Designing a minibinder against a Methylobacterium Tat pathway signal protein

A surface that mixes oily and charged groups poses a chemical problem: a binder must cover the former without leaving the latter stripped of water and unpaired. The site on this Methylobacterium Tat pathway signal protein was such a surface, built from strands and loops.

Target sequence: MRFIGLALALACGTASGAEARHAAPPRDLECRDIRRLGDNFLLDLRIRLVFSRARHSYVRLENTGRGWQPVAERPYLAVEPTRIVLADNPSFTTYIERLTGDYYHVDRTGAGLSVWGRCALVGGLNRLF

Starting binder: MTEKEKEKRKKVIIILFLRFQYNLDDEKLKKKYLSQIEEVKKEAKKDDKENYELILKKKKKLV

Predicted starting complex, target first:
């Protein structure tokens, strides 16, 4: 009798309905004003992130003035209440702050590139994704 | 070659390096973007040599 009660409690404790319901990424983001961290050197770069919940991934497209080119398809790591984590590994972390739309790609090796910018829903406001 | 063109080339190299960084775990893409960086660097070096030779020719005319 006690094992059944404990199993039900553990099952209830492992699933947050709010977290599961709000874990969906936006469908399509465009990030602009991409600058090198430190000196804010502006790059001629726009980024588009096209998310697929079914594949648990996103396609990164880049536009340097010559049209949109796909440059990667990668898993996203997490969709949290305050940020979307695209990558987090020993070499770098990439994330988006959801309230401000701020995009960060931060090098961890000391030899890589760090950049930041601003993302918005395609056709939307920063704070609504 | 103008200062605007040099800056544009610098931006291209930085963007290609960012792509290389994203793809460190994919040998094919890593190699592709490294190769593209080297090609841009080769063209920059060639253009700088041609500009230097042109400057020398113009300097000769001022004498």

All structures and binding effects described here were computed, and none was tested by experiment. Initially, the binder's first helix laid Ile14, Ile15, Phe17 and Leu18 across a patch including target Phe41, Leu43, Leu45 and Leu113. Each candidate introduced binder mutations into the baseline, the best design so far.

1. The modeled complex suggested that Phe17→Glu + Asp25→Ala greatly loosened binding. Binder Phe17 had rested on target Gly112 and Leu113, while loop residue Asp25 had formed a salt bridge with target Arg74. The candidate could not be placed reliably. Either charging a nonpolar contact or removing the bridge could have been responsible.

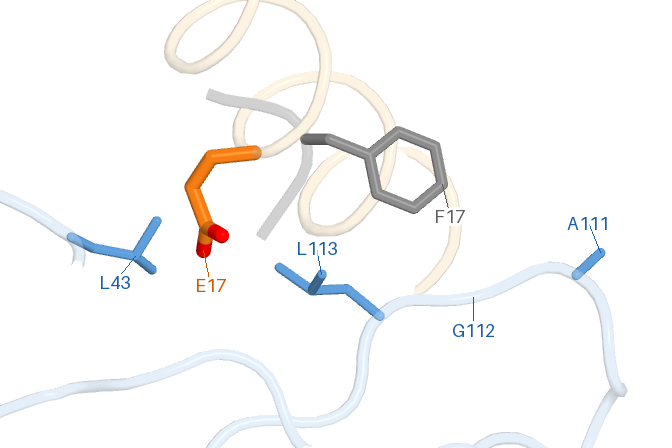
Phe17→Glu is overlaid on the baseline pose, with the old side chain gray, the new one orange and target residues, including Gly112 and Leu113, blue. Throughout, dashed lines are the polar contacts of just the one model drawn; a bond that most other predictions lack is treated as absent in the text.

2. Once Glu7→Tyr + Arg19→Met + Tyr22→Arg were in the sequence, predicted affinity was far lower, with no dependable binding geometry. Binder Glu7 had touched target Phe41, Arg19 had paired with target Glu62, and Tyr22 had hydrogen-bonded to target Arg60, Tyr103 and His105. Methionine could not preserve the charge pair, and the new arginine may have repelled target Arg60.

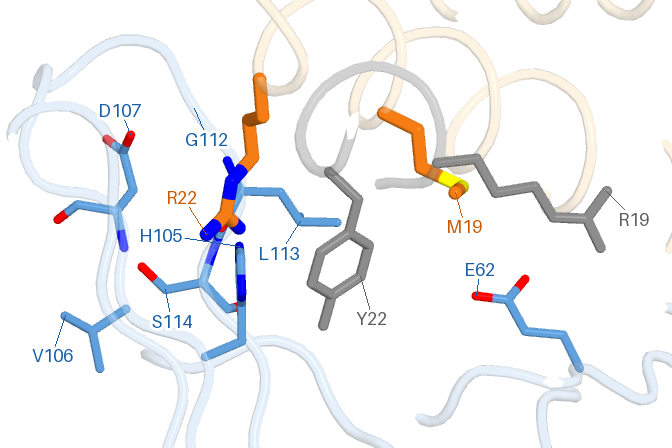
Tyr22→Arg + Arg19→Met are overlaid on the baseline pose near target Glu62, His105 and Asp107.

3. For Glu7→Ile + Glu38→Asn, the predicted verdict was an improved binder, and it became the baseline. In helix 1, Ile7 only grazed target Phe41, against which glutamate had packed, and position 38 in helix 2 had no lasting contact before or after. The contacts did not explain the gain.

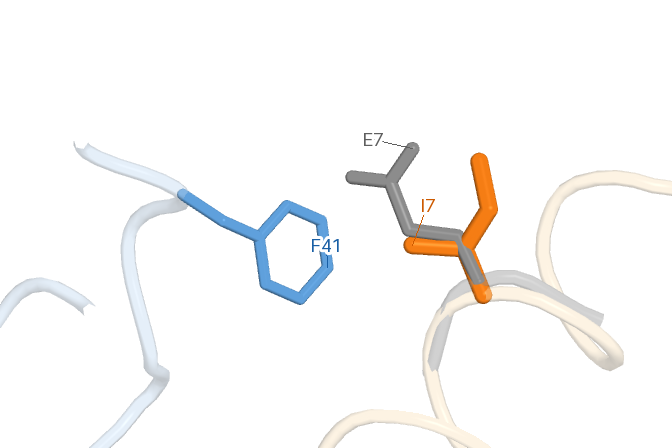
Glu7→Ile is shown beside target Phe41.

4. Modeling suggested that Arg19→Gln + Tyr22→Pro weakened binding sharply, leaving the binder's placement uncertain. Glutamine could not retain the salt bridge to target Glu62, nor proline the tyrosine's hydrogen bonds to target Arg60 and Tyr103. Losing both may have been too much for this particular baseline.

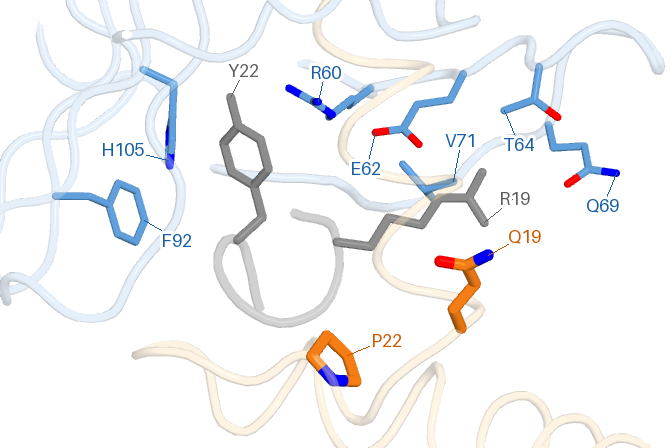
Tyr22→Pro + Arg19→Gln are overlaid on the baseline pose near target Arg60, Glu62 and Phe92.

5. With Lys11→Arg + Arg19→Ala in helix 1, expected affinity was lower. Arg11 reached target Leu43 but lacked lysine's salt bridge to target Asp44, while Ala19 lost the bridge to target Glu62 and scarcely reached target Val71. Binder Tyr22 gained a hydrogen bond and Tyr33 lost one. The two missing charge pairs plausibly explained the decline.

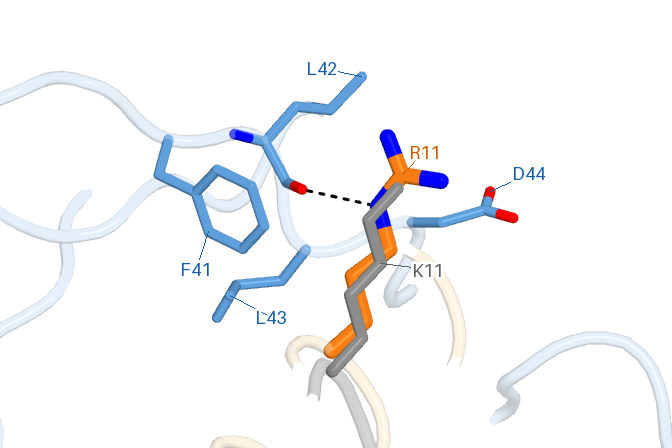
Lys11→Arg is shown with target Phe41, Leu42, Leu43 and Asp44.

6. The computed verdict on Tyr22→Pro + Leu29→Met + Lys58→Tyr was an improved binder, and all three were carried forward. In helix 3, where Lys58 had made no stable contact, Tyr58 hydrogen-bonded to target Arg36 and lay against target Ala111 and Leu113. Pro22 gave up tyrosine's hydrogen bonds but still touched target Phe92, and both its backbone and binder Asn23 bonded to target Arg74. Met29, like leucine, only brushed target Val71. The new helix 3 contacts seemed a likely contributor, although no mutation was isolated.

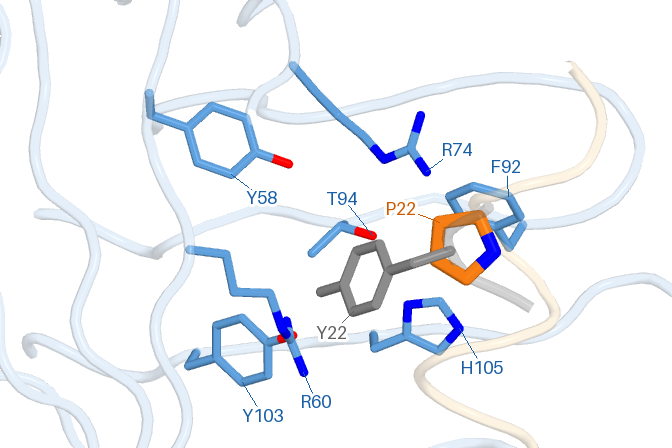
Tyr22→Pro is shown with target Arg60, Arg74, Phe92, Tyr103 and His105.

7. The model indicated that Phe17→Ala + Tyr58→Phe loosened binding greatly, and it found no convincing arrangement. Both original rings had contacted target Leu113. Alanine removed one ring, and phenylalanine lacked the hydroxyl for bonding to target Arg36, so either loss could have mattered.

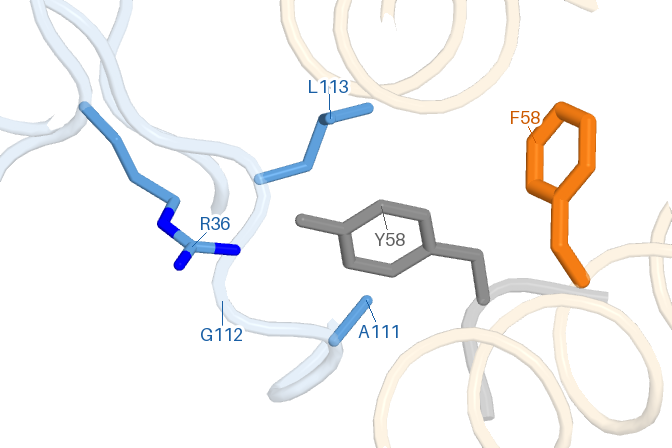
Tyr58→Phe is overlaid on the baseline pose near target Arg36, Ala111 and Leu113.

8. Once Lys10→Ile + Leu18→Val were introduced, predicted affinity fell steeply and the docking became uncertain. Binder Lys10 had lain on target Phe41, near the like charge of target Arg36, and Leu18 had fitted against target His105, Leu113 and Val115. The shorter, β-branched valine may have underfilled that patch, outweighing any relief of repulsion.

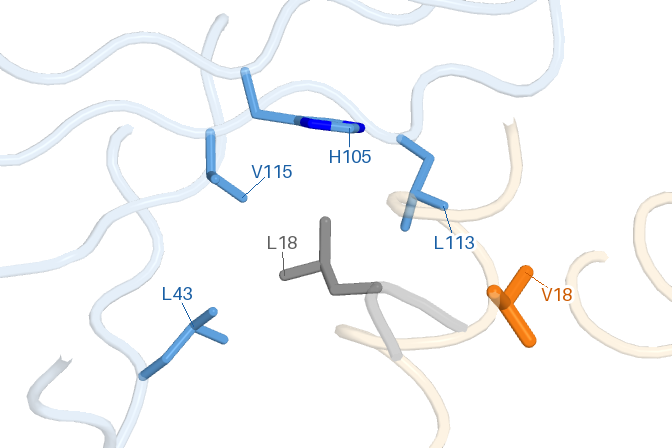
Leu18→Val is overlaid on the baseline pose near target His105, Leu113 and Val115.

9. For Tyr58→Trp alone, the predicted verdict was a severely impaired binder. Tryptophan still touched target Leu113 but lost target Ala111 and the hydrogen bond to target Arg36. Binder Ile14 also parted from that arginine, and Asn23 lost its bond to target Arg74. Aromatic character was apparently insufficient without tyrosine's size and hydroxyl.

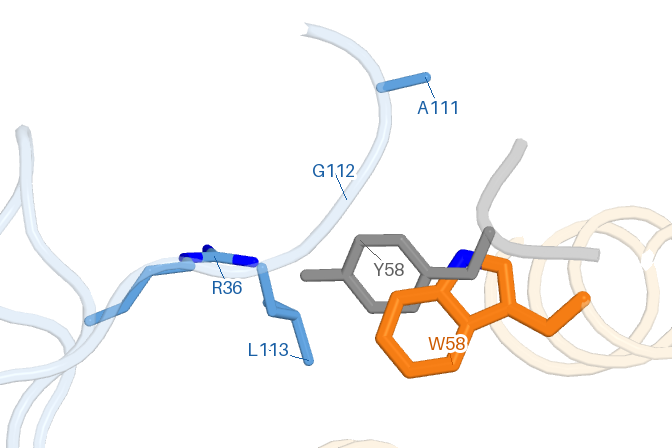
Tyr58→Trp is shown with target Arg36, Ala111 and Leu113.

10. The modeled complex suggested that Ile15→Tyr + Leu54→Glu + Lys61→Leu loosened binding. Tyr15 added a hydrogen bond to the backbone of target Asp44, and Glu54 in helix 3 formed a salt bridge with target Arg36. However, Leu61 lost lysine's contacts with target Thr109 and Gly110, Ile14 left target Arg36, and Leu18 left target His105. Binder Lys8 and Lys57 also approached target arginines. These costs apparently outweighed the new bonds.

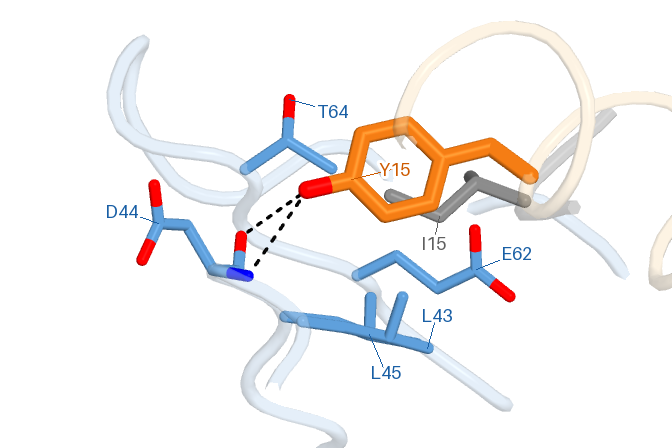
Ile15→Tyr is shown with target Leu43, Asp44, Leu45 and Thr64.

11. With Lys10→Val + Lys11→Met + Tyr33→Phe in place, computed affinity was far lower and no trustworthy complex emerged. Both lysines had leaned on target Phe41, whereas Tyr33 in helix 2 had hardly met target Val71. Losing the salt bridge from binder Lys11 to target Asp44 was one plausible cause.

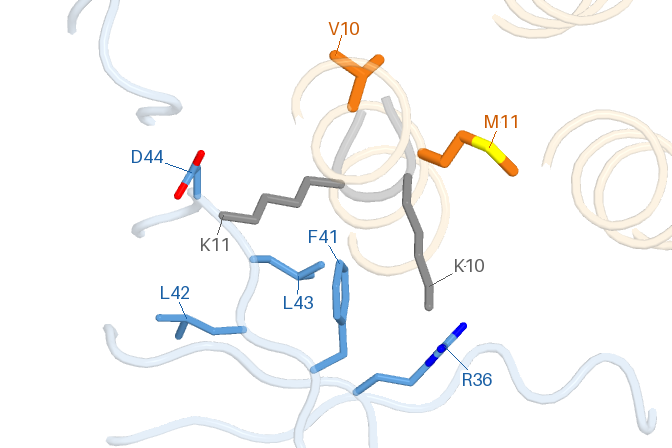
Lys11→Met + Lys10→Val are overlaid on the baseline pose near target Arg36, Phe41 and Asp44.

12. The candidate Lys11→Tyr + Ile15→Arg + Lys57→Asp was predicted to be a much poorer binder, with no settled placement. It again removed the charge paired with target Asp44, and it put a charge where Ile15 had nestled against target Leu45 and Thr64. Either could have hurt. Binder Lys57 had only skimmed target Ala111.

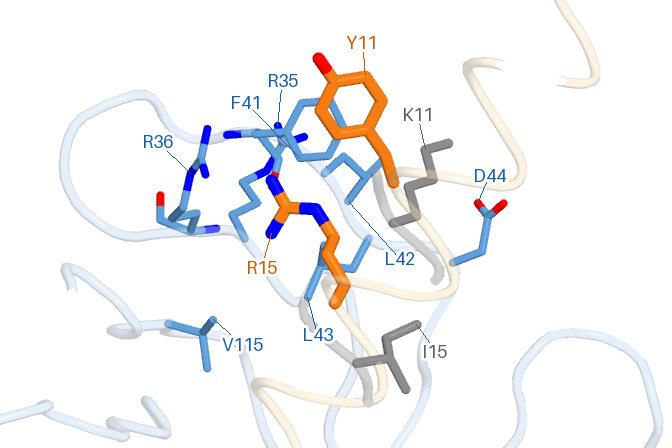
Ile15→Arg + Lys11→Tyr are overlaid on the baseline pose near target Phe41, Leu43 and Asp44.

13. Modeling suggested that Leu62→Asp alone greatly weakened binding, leaving no reliable pose. Near the end of helix 3, Leu62 had rested against target Thr109. A short, charged side chain, costly to remove from water, probably could not replace that nonpolar packing.

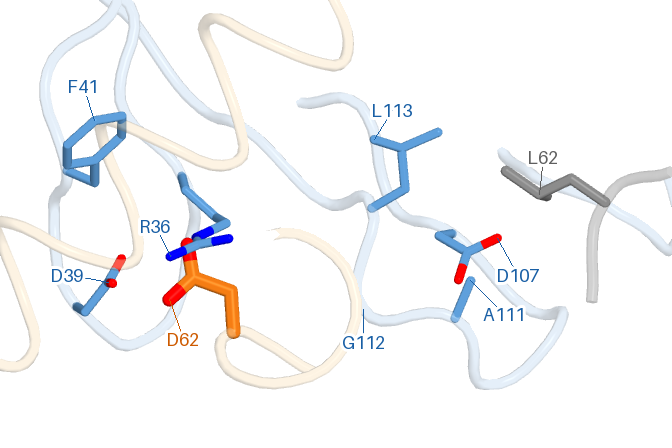
Leu62→Asp is overlaid on the baseline pose near target Asp107, Ala111 and Leu113.

14. Once Tyr33→Val + Lys61→Pro were present, expected affinity was much lower and the complex was poorly defined. Binder Tyr33 had made only glancing contact with target Val71, but Lys61 had lain along target Thr109, Gly110 and Ala111. Proline, lacking a backbone amide hydrogen, may have distorted helix 3 as well as removing that packing.

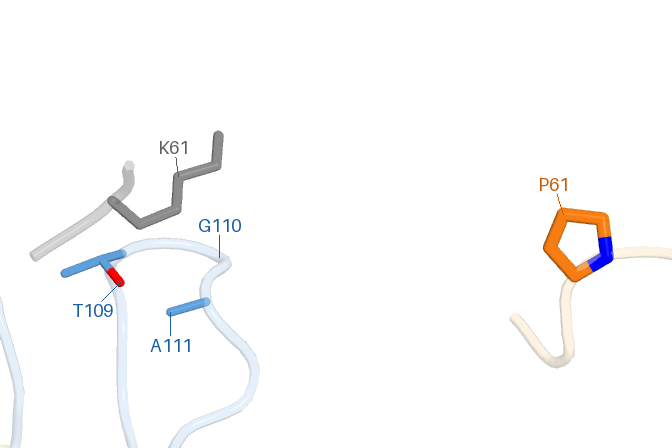
Lys61→Pro is overlaid on the baseline pose near target Thr109, Gly110 and Ala111.

15. For Arg19→Gln alone, the predicted verdict was an improved binder, which became the baseline. A hydrogen bond to target Glu62 replaced the salt bridge, while packing against target Val71 and the bond from binder Asn23 to target Arg74 disappeared. A neutral partner apparently sufficed, though these contacts did not explain the gain. Gln19 and Pro22 had fared badly together in candidate 4, suggesting that their value depended on Met29, Tyr58 or both.

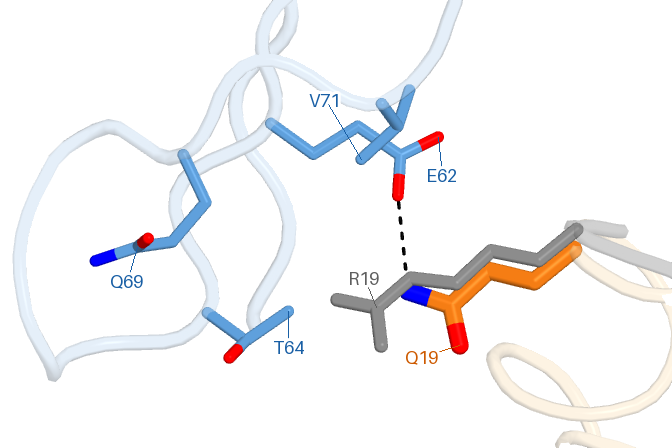
Arg19→Gln is shown with target Glu62, Thr64, Gln69 and Val71.

16. The model suggested that Leu62→Met loosened binding greatly, and it could not position the candidate with confidence. In this baseline, Leu62 had touched target Thr109, Ala111 and Leu113. Since both aspartate and nonpolar methionine fared poorly, leucine's branched shape probably mattered.

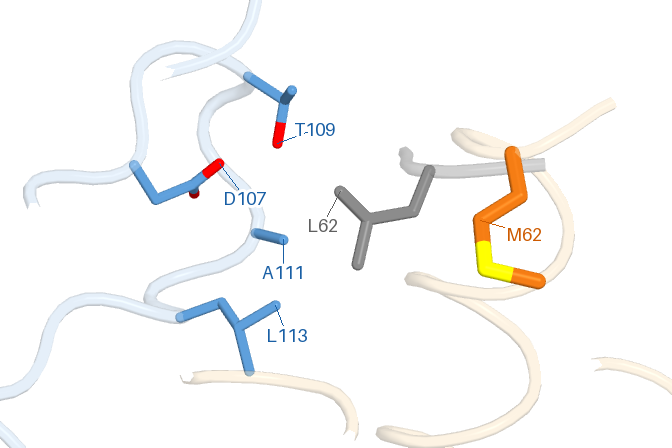
Leu62→Met is overlaid on the baseline pose near target Thr109, Ala111 and Leu113.

Candidate 15 was the best overall, with a confidently modeled interface and far better predicted binding than the start. It carried Glu7→Ile + Arg19→Gln + Tyr22→Pro + Leu29→Met + Glu38→Asn + Lys58→Tyr.

Final binder: MTEKEKIKRKKVIIILFLQFQPNLDDEKMKKKYLSQINEVKKEAKKDDKENYELILKYKKKLV

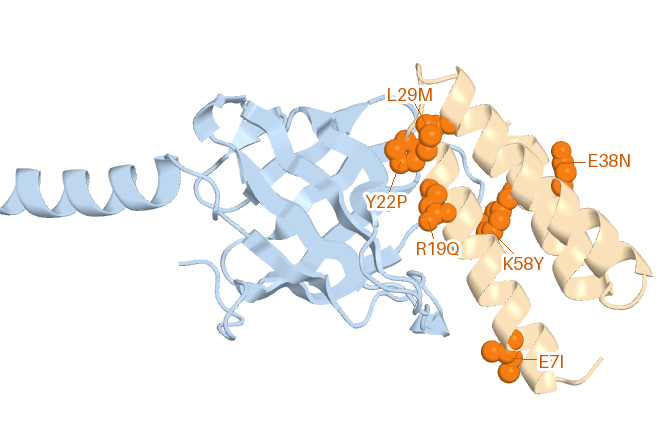
The final complex shows the target in pale blue and the binder in pale orange, with side chains that differ from the start as orange spheres.

The predictions favored a nonpolar face on helix 1, with Ile14, Ile15, Phe17 and Leu18 covering the target's leucine-rich patch. Polar partners bordered it: a positive Lys11 for target Asp44, a hydrogen-bonding Gln19 for target Glu62, and Gln21, never varied, for target Ser91, His105 and Asp107. In the following loop, Pro22 met target Arg74 and Phe92.

On helix 3, the predictions favored Tyr58 for both packing and bonding to target Arg36, with the long Lys61 and branched Leu62 against the target loop from Thr109 to Leu113. Single mutations argued most clearly against tryptophan at 58 and aspartate or methionine at 62. Combined mutations argued more tentatively against shrinking or charging the nonpolar face, and against replacing Lys11 or Lys61.